# Reading a peptidase surface through nanobody substitutions

A phenylalanine sits just behind the opening methionine of a peptidase S26 domain-containing protein from Robiginitomaculaceae. Its aromatic ring belongs to a site made largely of hydrophobic strand residues, along with a few polar and positively charged side chains. That site was the target for a nanobody, a single antibody domain with three binding loops called CDR1, CDR2 and CDR3.

Target sequence: MFEIVKVRGMSMHPTLAPGDYLILTKARSQMKNLRAGFVVVVDHPKFGIIVKRIKSRGANHIRLIGDGTTSTDSDRLGDIPLSWIKGRVRLIITPKGIRRL

Starting nanobody: QVQLQESGGGSVQAGGSLRLSCVASGSISRILSMDWYRQAPGKQRELVAGILITGATRYGDFVKGRFTISRDNAKNTVYLQMDSLKPEDTAVYYCAAIILGDDGSEVSYWGHGTQVTVSS

The two are predicted to dock like this:
Amino acid sequence: MFEIVKVRGMSMHPTLAPGDYLILTKARSQMKNLRAGFVVVVDHPKFGIIVKRIKSRGANHIRLIGDGTTSTDSDRLGDIPLSWIKGRVRLIITPKGIRRL
Amino acid sequence: QVQLQESGGGSVQAGGSLRLSCVASGSISRILSMDWYRQAPGKQRELVAGILITGATRYGDFVKGRFTISRDNAKNTVYLQMDSLKPEDTAVYYCAAIILGDDGSEVSYWGHGTQVTVSS
Repeated sequence: MFEIVKVRGMSMHPTLAPGDYLILTKARSQMKNLRAGFVVVVDHPKFGIIVKRIKSRGANHIRLIGDGTTSTDSDRLGDIPLSWIKGRVRLIITPKGIRRL
Repeated sequence: QVQLQESGGGSVQAGGSLRLSCVASGSISRILSMDWYRQAPGKQRELVAGILITGATRYGDFVKGRFTISRDNAKNTVYLQMDSLKPEDTAVYYCAAIILGDDGSEVSYWGHGTQVTVSS
């Protein structure tokens, strides 16, 4: 099963731009194999829908970082439970077509 | 597993019009885009038009407003309206679908193509 989420106020500039759509997959194999470097969308109770790159993974959580970011993002967001992850992003839809991350 | 069947090709004089159709069947729920490509003898295959799952459309530079892609979701069909045809539009036109794979990557499926011939 997959979802499409529009990029609105969730910029990972320059990787993402307003008007891009994120294609999220939550297949069991992808959720089981989440690791550093993967891009995920999280439904955060405080910050809402955010898109970030995985910095590191523990047994029941991940740590996030934005592209071009500092450790401040990781500290600010803290441990992210796996249950908040809406899915992994490998493809985006831009006005010009489909782009791989 | 998606099957694509093109139709609507044929011969027409320069300045004329043709409408191509592409019907998708099989595992169509994962289609991210449906595109038209063309290939003339001795040339590389090139994008003519595409329509994304979002509804956004794209066109090759050579189209210059002469072709219009559209979609009928109820029929799983994509159309290419080709107007003001020129002899250089002569090619085999292929329908292609980009499908979301189980691992989140893309997989492409192609039709067999339909011949378009534009006479002077």

Each variant was made from the working design, meaning the best one up to that point. All structures and outcomes were computed, and none was confirmed by experiment. Residues are numbered sequentially along each chain, with no antibody numbering scheme, and every substitution is in the nanobody.

## 1. S33A and L52F

The first variant paired S33A in CDR1 with L52F in CDR2 and was predicted to bind more tightly than the starting design. Like the leucine before it, F52 rested against target I93, G97 and I98, while position 33 only grazed target I98 as either serine or alanine. Nearby, binder I53 gained contact with target F2, and binder R58, already hydrogen-bonded to the backbone of target K96, now packed against that residue too. Binder T54 lost contact with target I93.

The larger ring may have covered this hydrophobic patch more fully, although the two substitutions could not be credited separately. Both entered the working design.

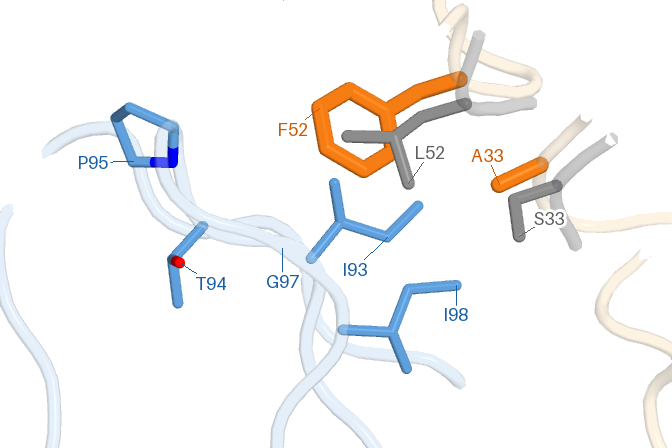
L52F and S33A beside target I93, G97 and I98, with old side chains in gray, new ones in orange and target residues in blue. In every panel, a dashed line is a polar contact in that particular model; only those that persist from model to model count as bonds in the text.

## 2. I98F

I98F, in CDR3, was predicted to weaken binding sharply. Both chains happened to carry an isoleucine at position 98, and the two had packed against each other. With phenylalanine in the nanobody, the complex could not be modelled with confidence. The side chain was still hydrophobic, so size or shape was the likely problem. The working design kept I98.

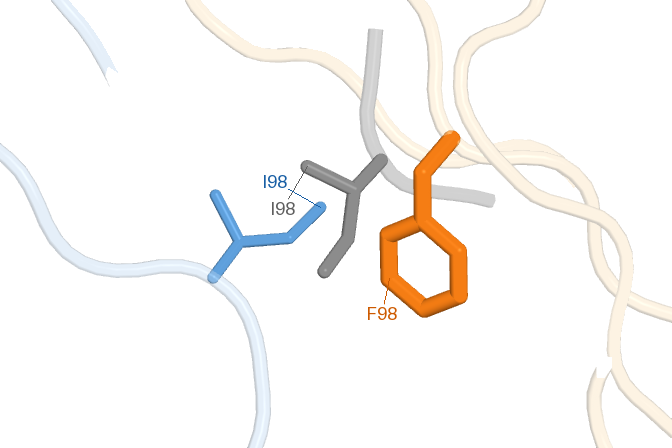
The nanobody's I98F substitution next to the target's own I98.

## 3. T54I and S105G

Together, T54I in CDR2 and S105G in CDR3 were expected to enhance affinity. Threonine had touched only target Y21, whereas isoleucine reached I4 and I93 as well. Position 105 stayed at the fringe, brushing target R90 and L91 before and after.

Trading a hydroxyl group for more hydrocarbon suits a surface of aliphatic and aromatic side chains. That made T54I the easier substitution to rationalize, but glycine could also have helped by freeing the CDR3 backbone. Both were carried forward.

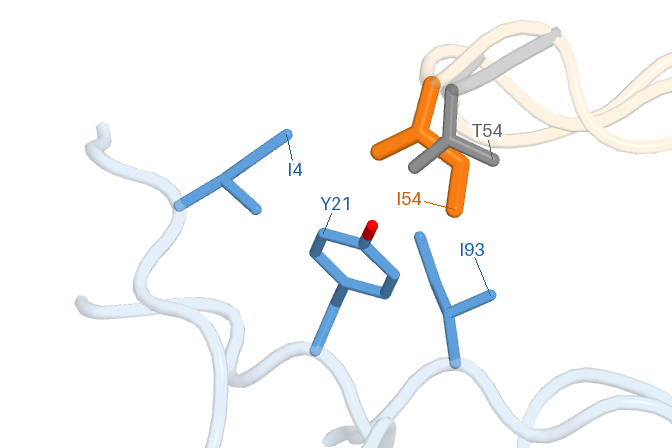
T54I with target I4, Y21 and I93.

## 4. I53Y and L100I

The variant carrying I53Y in CDR2 and L100I in CDR3 ranked far worse and was dropped. Binder I53 had lain against target F2 and I4, and binder L100 against F2, I23 and T25. No reliable arrangement of the two proteins emerged afterward. Tyrosine adds bulk and a polar tip, while isoleucine branches closer to the backbone than leucine, so either could have disturbed the packing around target F2.

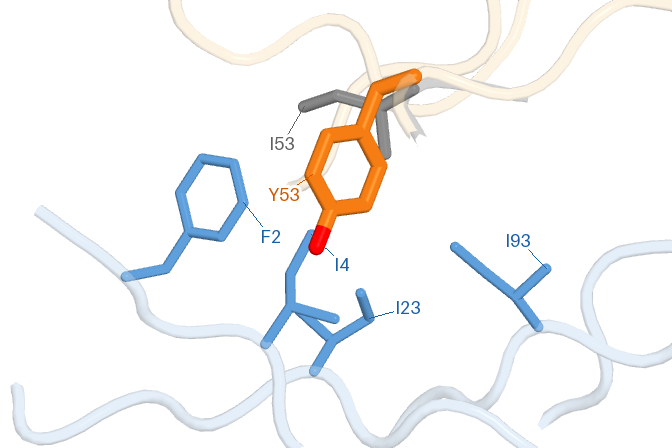
I53Y laid onto the earlier design's pose, with target F2, I4, I23 and I93.

## 5. E106N

E106N, in CDR3, was predicted to strengthen binding. The glutamate had packed against target L91 and formed a salt bridge with target R100. Asparagine kept the L91 contact and replaced the salt bridge with hydrogen bonding to R100, including a backbone interaction.

An exposed salt bridge is often worth less than it looks, because both charges also interact well with water. A shorter, neutral side chain may simply have fitted here more easily. N106 joined the working design.

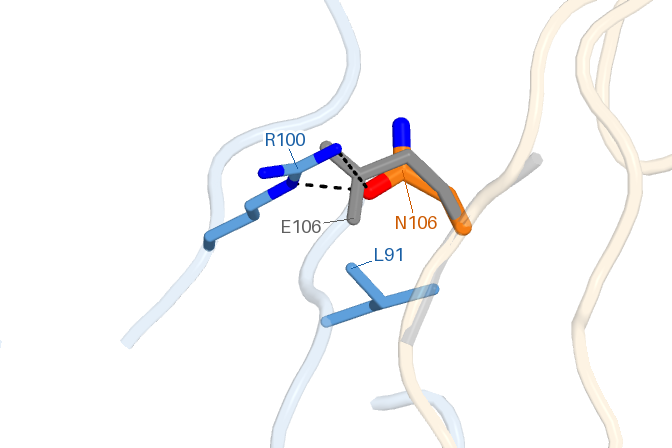
E106N alongside target L91 and R100.

## 6. F52M and D103N

With F52M in CDR2 and D103N in CDR3, the nanobody was predicted to bind much more weakly. Binder F52 had covered target I93, G97 and I98. Binder D103 had made backbone hydrogen bonds with target Q30 and R90, plus a salt bridge to R90.

The variant could not be placed confidently on the target and was set aside. Methionine swapped a flat ring for a flexible chain, and asparagine removed the charge needed for the salt bridge. Either loss might have been responsible.

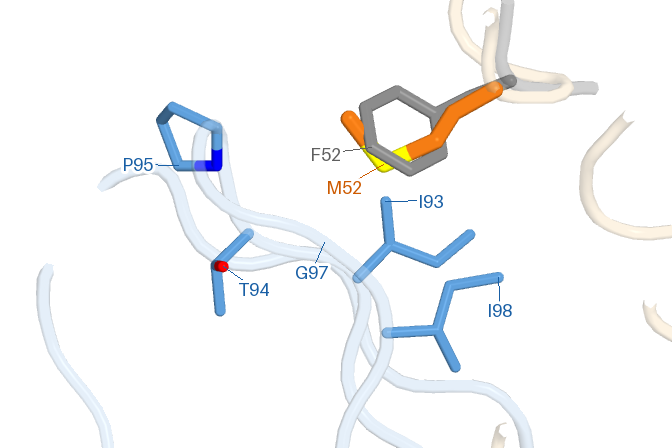
F52M near target I93, P95, G97 and I98.

## 7. L32V and A33M

The neighboring CDR1 substitutions L32V and A33M were expected to reduce affinity greatly. In the working design, L32 touched target F2 and I98, while A33 only just reached target I98. The prediction gave no trustworthy contacts for their replacements. Valine may have been too short to span the same gap as leucine, or methionine too large for the space around alanine. Neither was kept.

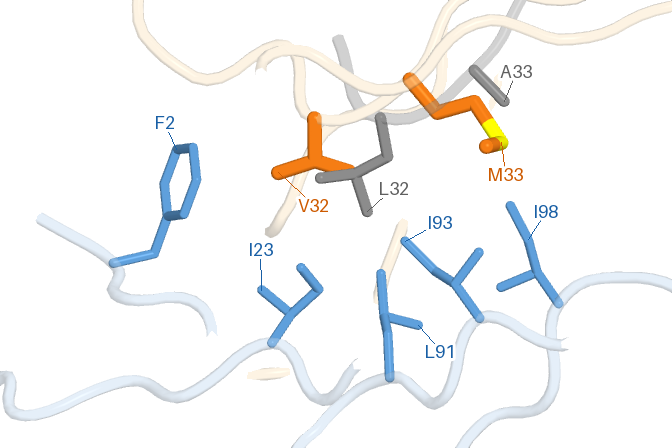
L32V and A33M with target F2, I23, L91, I93 and I98.

## 8. N106S

N106S ranked about the same as the working design, which therefore retained asparagine. Serine still packed against target L91 but lost the hydrogen bonds to target R100.

Since those bonds could go at no clear cost, they were probably not the main reason for the earlier gain from E106N. A reading that fits all three residues is that this CDR3 position preferred a small, neutral side chain to the longer, charged glutamate.

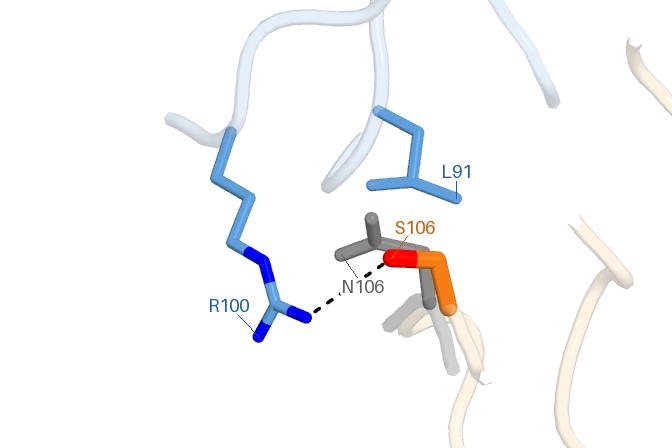
N106S beside target L91 and R100.

## 9. I54M and I98V

Combining I54M in CDR2 with I98V in CDR3 was predicted to weaken binding severely. Binder I54 had nestled against target I4, Y21 and I93, and binder I98 against target I98. In the variant, the nanobody shifted on the target, and neither new residue held a consistent contact.

Both replacements were hydrophobic, which suggested that side-chain shape mattered at one or both positions. The working design kept its isoleucines.

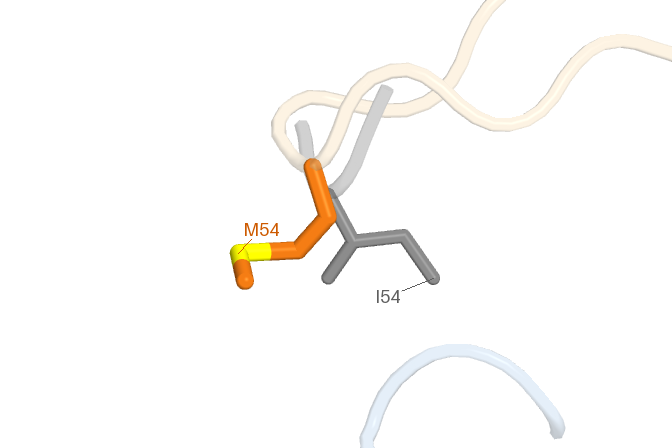
I54M with the old binder laid onto the new pose, where no target residue is close enough to be drawn.

## 10. L100G

On its own, L100G ranked far worse. This CDR3 leucine had packed against target F2, I23 and T25, and without it no convincing complex was predicted. Glycine removes the side chain and makes the backbone more flexible, so the variant probably lost a hydrophobic anchor and perhaps some of the loop's shape. Leucine stayed.

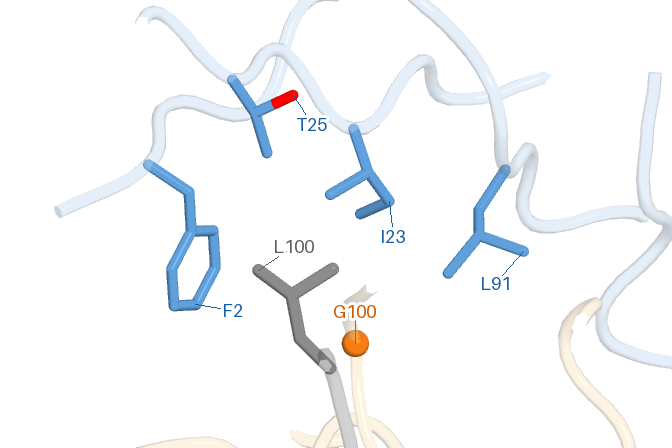
L100G laid onto the earlier design's pose, with target F2, I23, T25 and L91.

## 11. I53L and I98Y

I53L in CDR2 and I98Y in CDR3 were expected to reduce affinity by a wide margin. The original isoleucines had met target F2 and I4 from position 53, and target I98 from position 98. Where their replacements would sit remained uncertain.

The result echoed I98F and was consistent with an aromatic ring fitting poorly at binder position 98. I53L might have contributed too, and both substitutions were discarded.

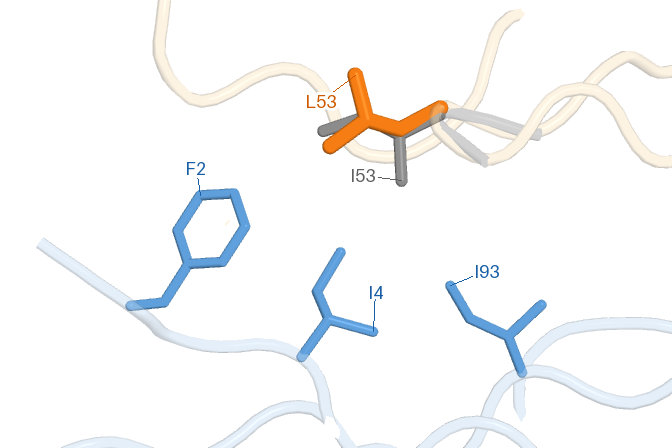
I53L near target F2, I4 and I93.

## 12. L32G and D103N

A variant with L32G in CDR1 and D103N in CDR3 was predicted to bind far more weakly. It gave up the leucine that had touched target F2 and I98, along with the charge that had paired with target R90, and it had no dependable binding orientation. D103N had now appeared in two poorly ranked variants, but never alone, so its own cost remained unknown. The working design was unchanged.

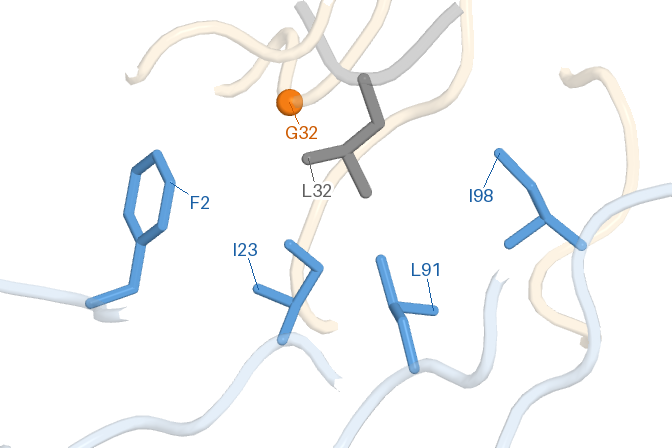
L32G with target F2, I23, L91 and I98.

## 13. L32G and F52L

Pairing L32G with F52L, a return to the starting residue at position 52, was predicted to weaken binding greatly. Binder L32 and F52 had both leaned on target I98, with the former also reaching F2 and the latter I93 and G97. The variant's placement was too uncertain to interpret, and it was not adopted.

Leucine at position 52 had supported an interface in the starting design. That made glycine the likelier cause, though this pair could not establish it.

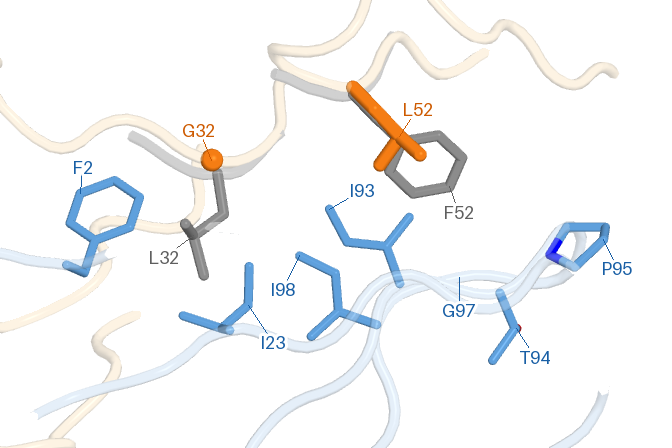
F52L and L32G laid onto the earlier design's pose, with target residues including F2, I23, I93, G97 and I98.

## 14. F52L and R58Q

F52L and R58Q, both in CDR2, together ranked much worse. Binder F52 and R58 had held adjoining parts of the target, the ring on I93, G97 and I98 and the arginine on K96, whose backbone it hydrogen-bonded. No well-defined complex was predicted after the substitutions.

Glutamine is shorter than arginine and may have failed to reach that backbone, while leucine offered less surface than phenylalanine. F52 and R58 both remained.

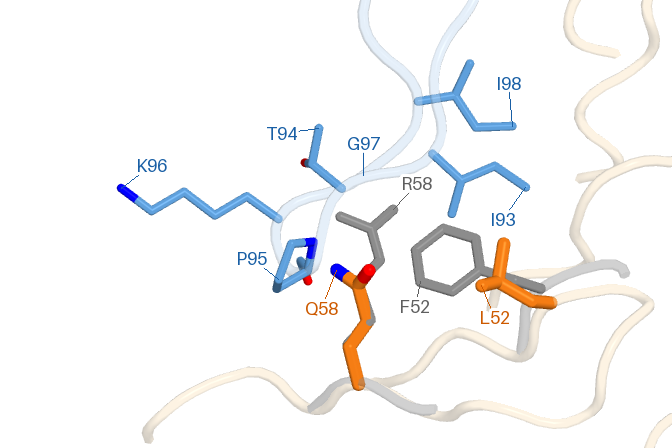
F52L and R58Q laid onto the earlier design's pose, along the target stretch from I93 to I98.

## 15. L32S and L100G

The substitutions L32S in CDR1 and L100G in CDR3 were expected to reduce affinity steeply. Both leucines had contacted target F2, with L32 also on target I98 and L100 on target I23 and T25. The variant found no credible fit and was left behind.

Serine seems a poor match for such nonpolar partners, but L100G alone had already caused a large drop, so this variant said little about position 32.

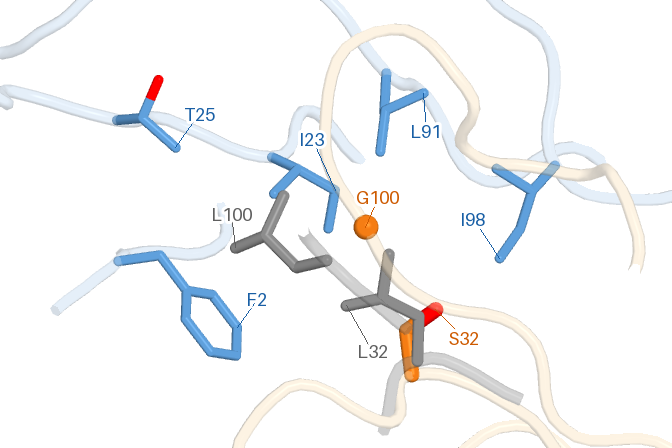
L32S and L100G laid onto the earlier design's pose, with target F2, I23, T25, L91 and I98.

## 16. A33R

With A33R in CDR1, the nanobody was predicted to bind much more weakly. Alanine had made only glancing contact with target I98, yet arginine left the binding geometry unresolved. That light contact did not by itself explain so large an effect. There may have been little room for a long side chain, or a high price for a charge beside the hydrophobic patch. Alanine was retained.

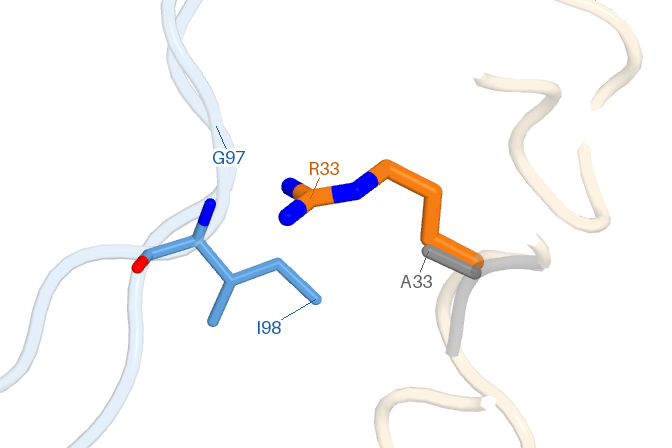
A33R laid onto the earlier design's pose, near target G97 and I98.

## The resulting nanobody

The best design overall was variant 5, which carried S33A, L52F, T54I, S105G and E106N. It ranked far better than the starting nanobody, and its interface was predicted with moderate confidence.

Final sequence: QVQLQESGGGSVQAGGSLRLSCVASGSISRILAMDWYRQAPGKQRELVAGIFIIGATRYGDFVKGRFTISRDNAKNTVYLQMDSLKPEDTAVYYCAAIILGDDGGNVSYWGHGTQVTVSS

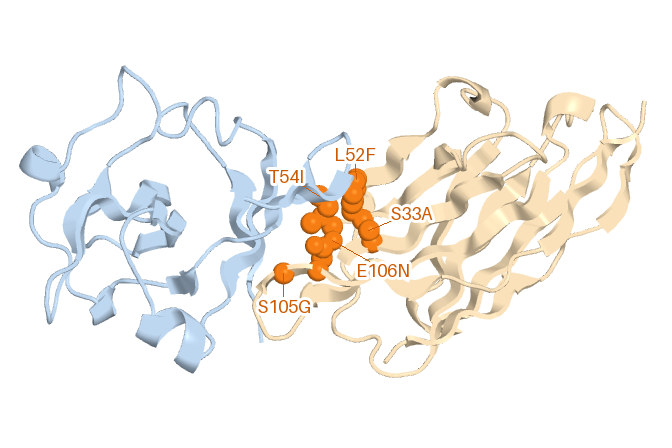
The whole final complex, with the target in pale blue, the binder in pale orange and the side chains that differ from the start as orange spheres.

## What this target wants from a binder

The predictions favored a closely fitted hydrophobic surface built from all three loops. Binder L32, I53 and L100 gathered around target F2, while binder L32, F52 and I98 met target I98. Single substitutions gave the clearest support for isoleucine over an aromatic ring at binder position 98, and for leucine over glycine at 100. Phenylalanine at 52 and isoleucine at 54, the latter against target I4, Y21 and I93, were also favored, though each arrived with a second substitution.

Among the polar contacts, the best design kept binder R58 on the backbone of target K96 and binder D103 paired with target R90, although neither was tested alone. Binder position 106 did better with a small, neutral asparagine or serine than with glutamate, despite the nearby target R100. Glycine was accommodated at binder position 105.

The predictions argued for keeping binder position 33 small and against trimming the leucines or adding bulk at 98. Even swaps among hydrophobic residues often ranked poorly, which suggests that a binder for this site needs to match its shape as well as its chemistry.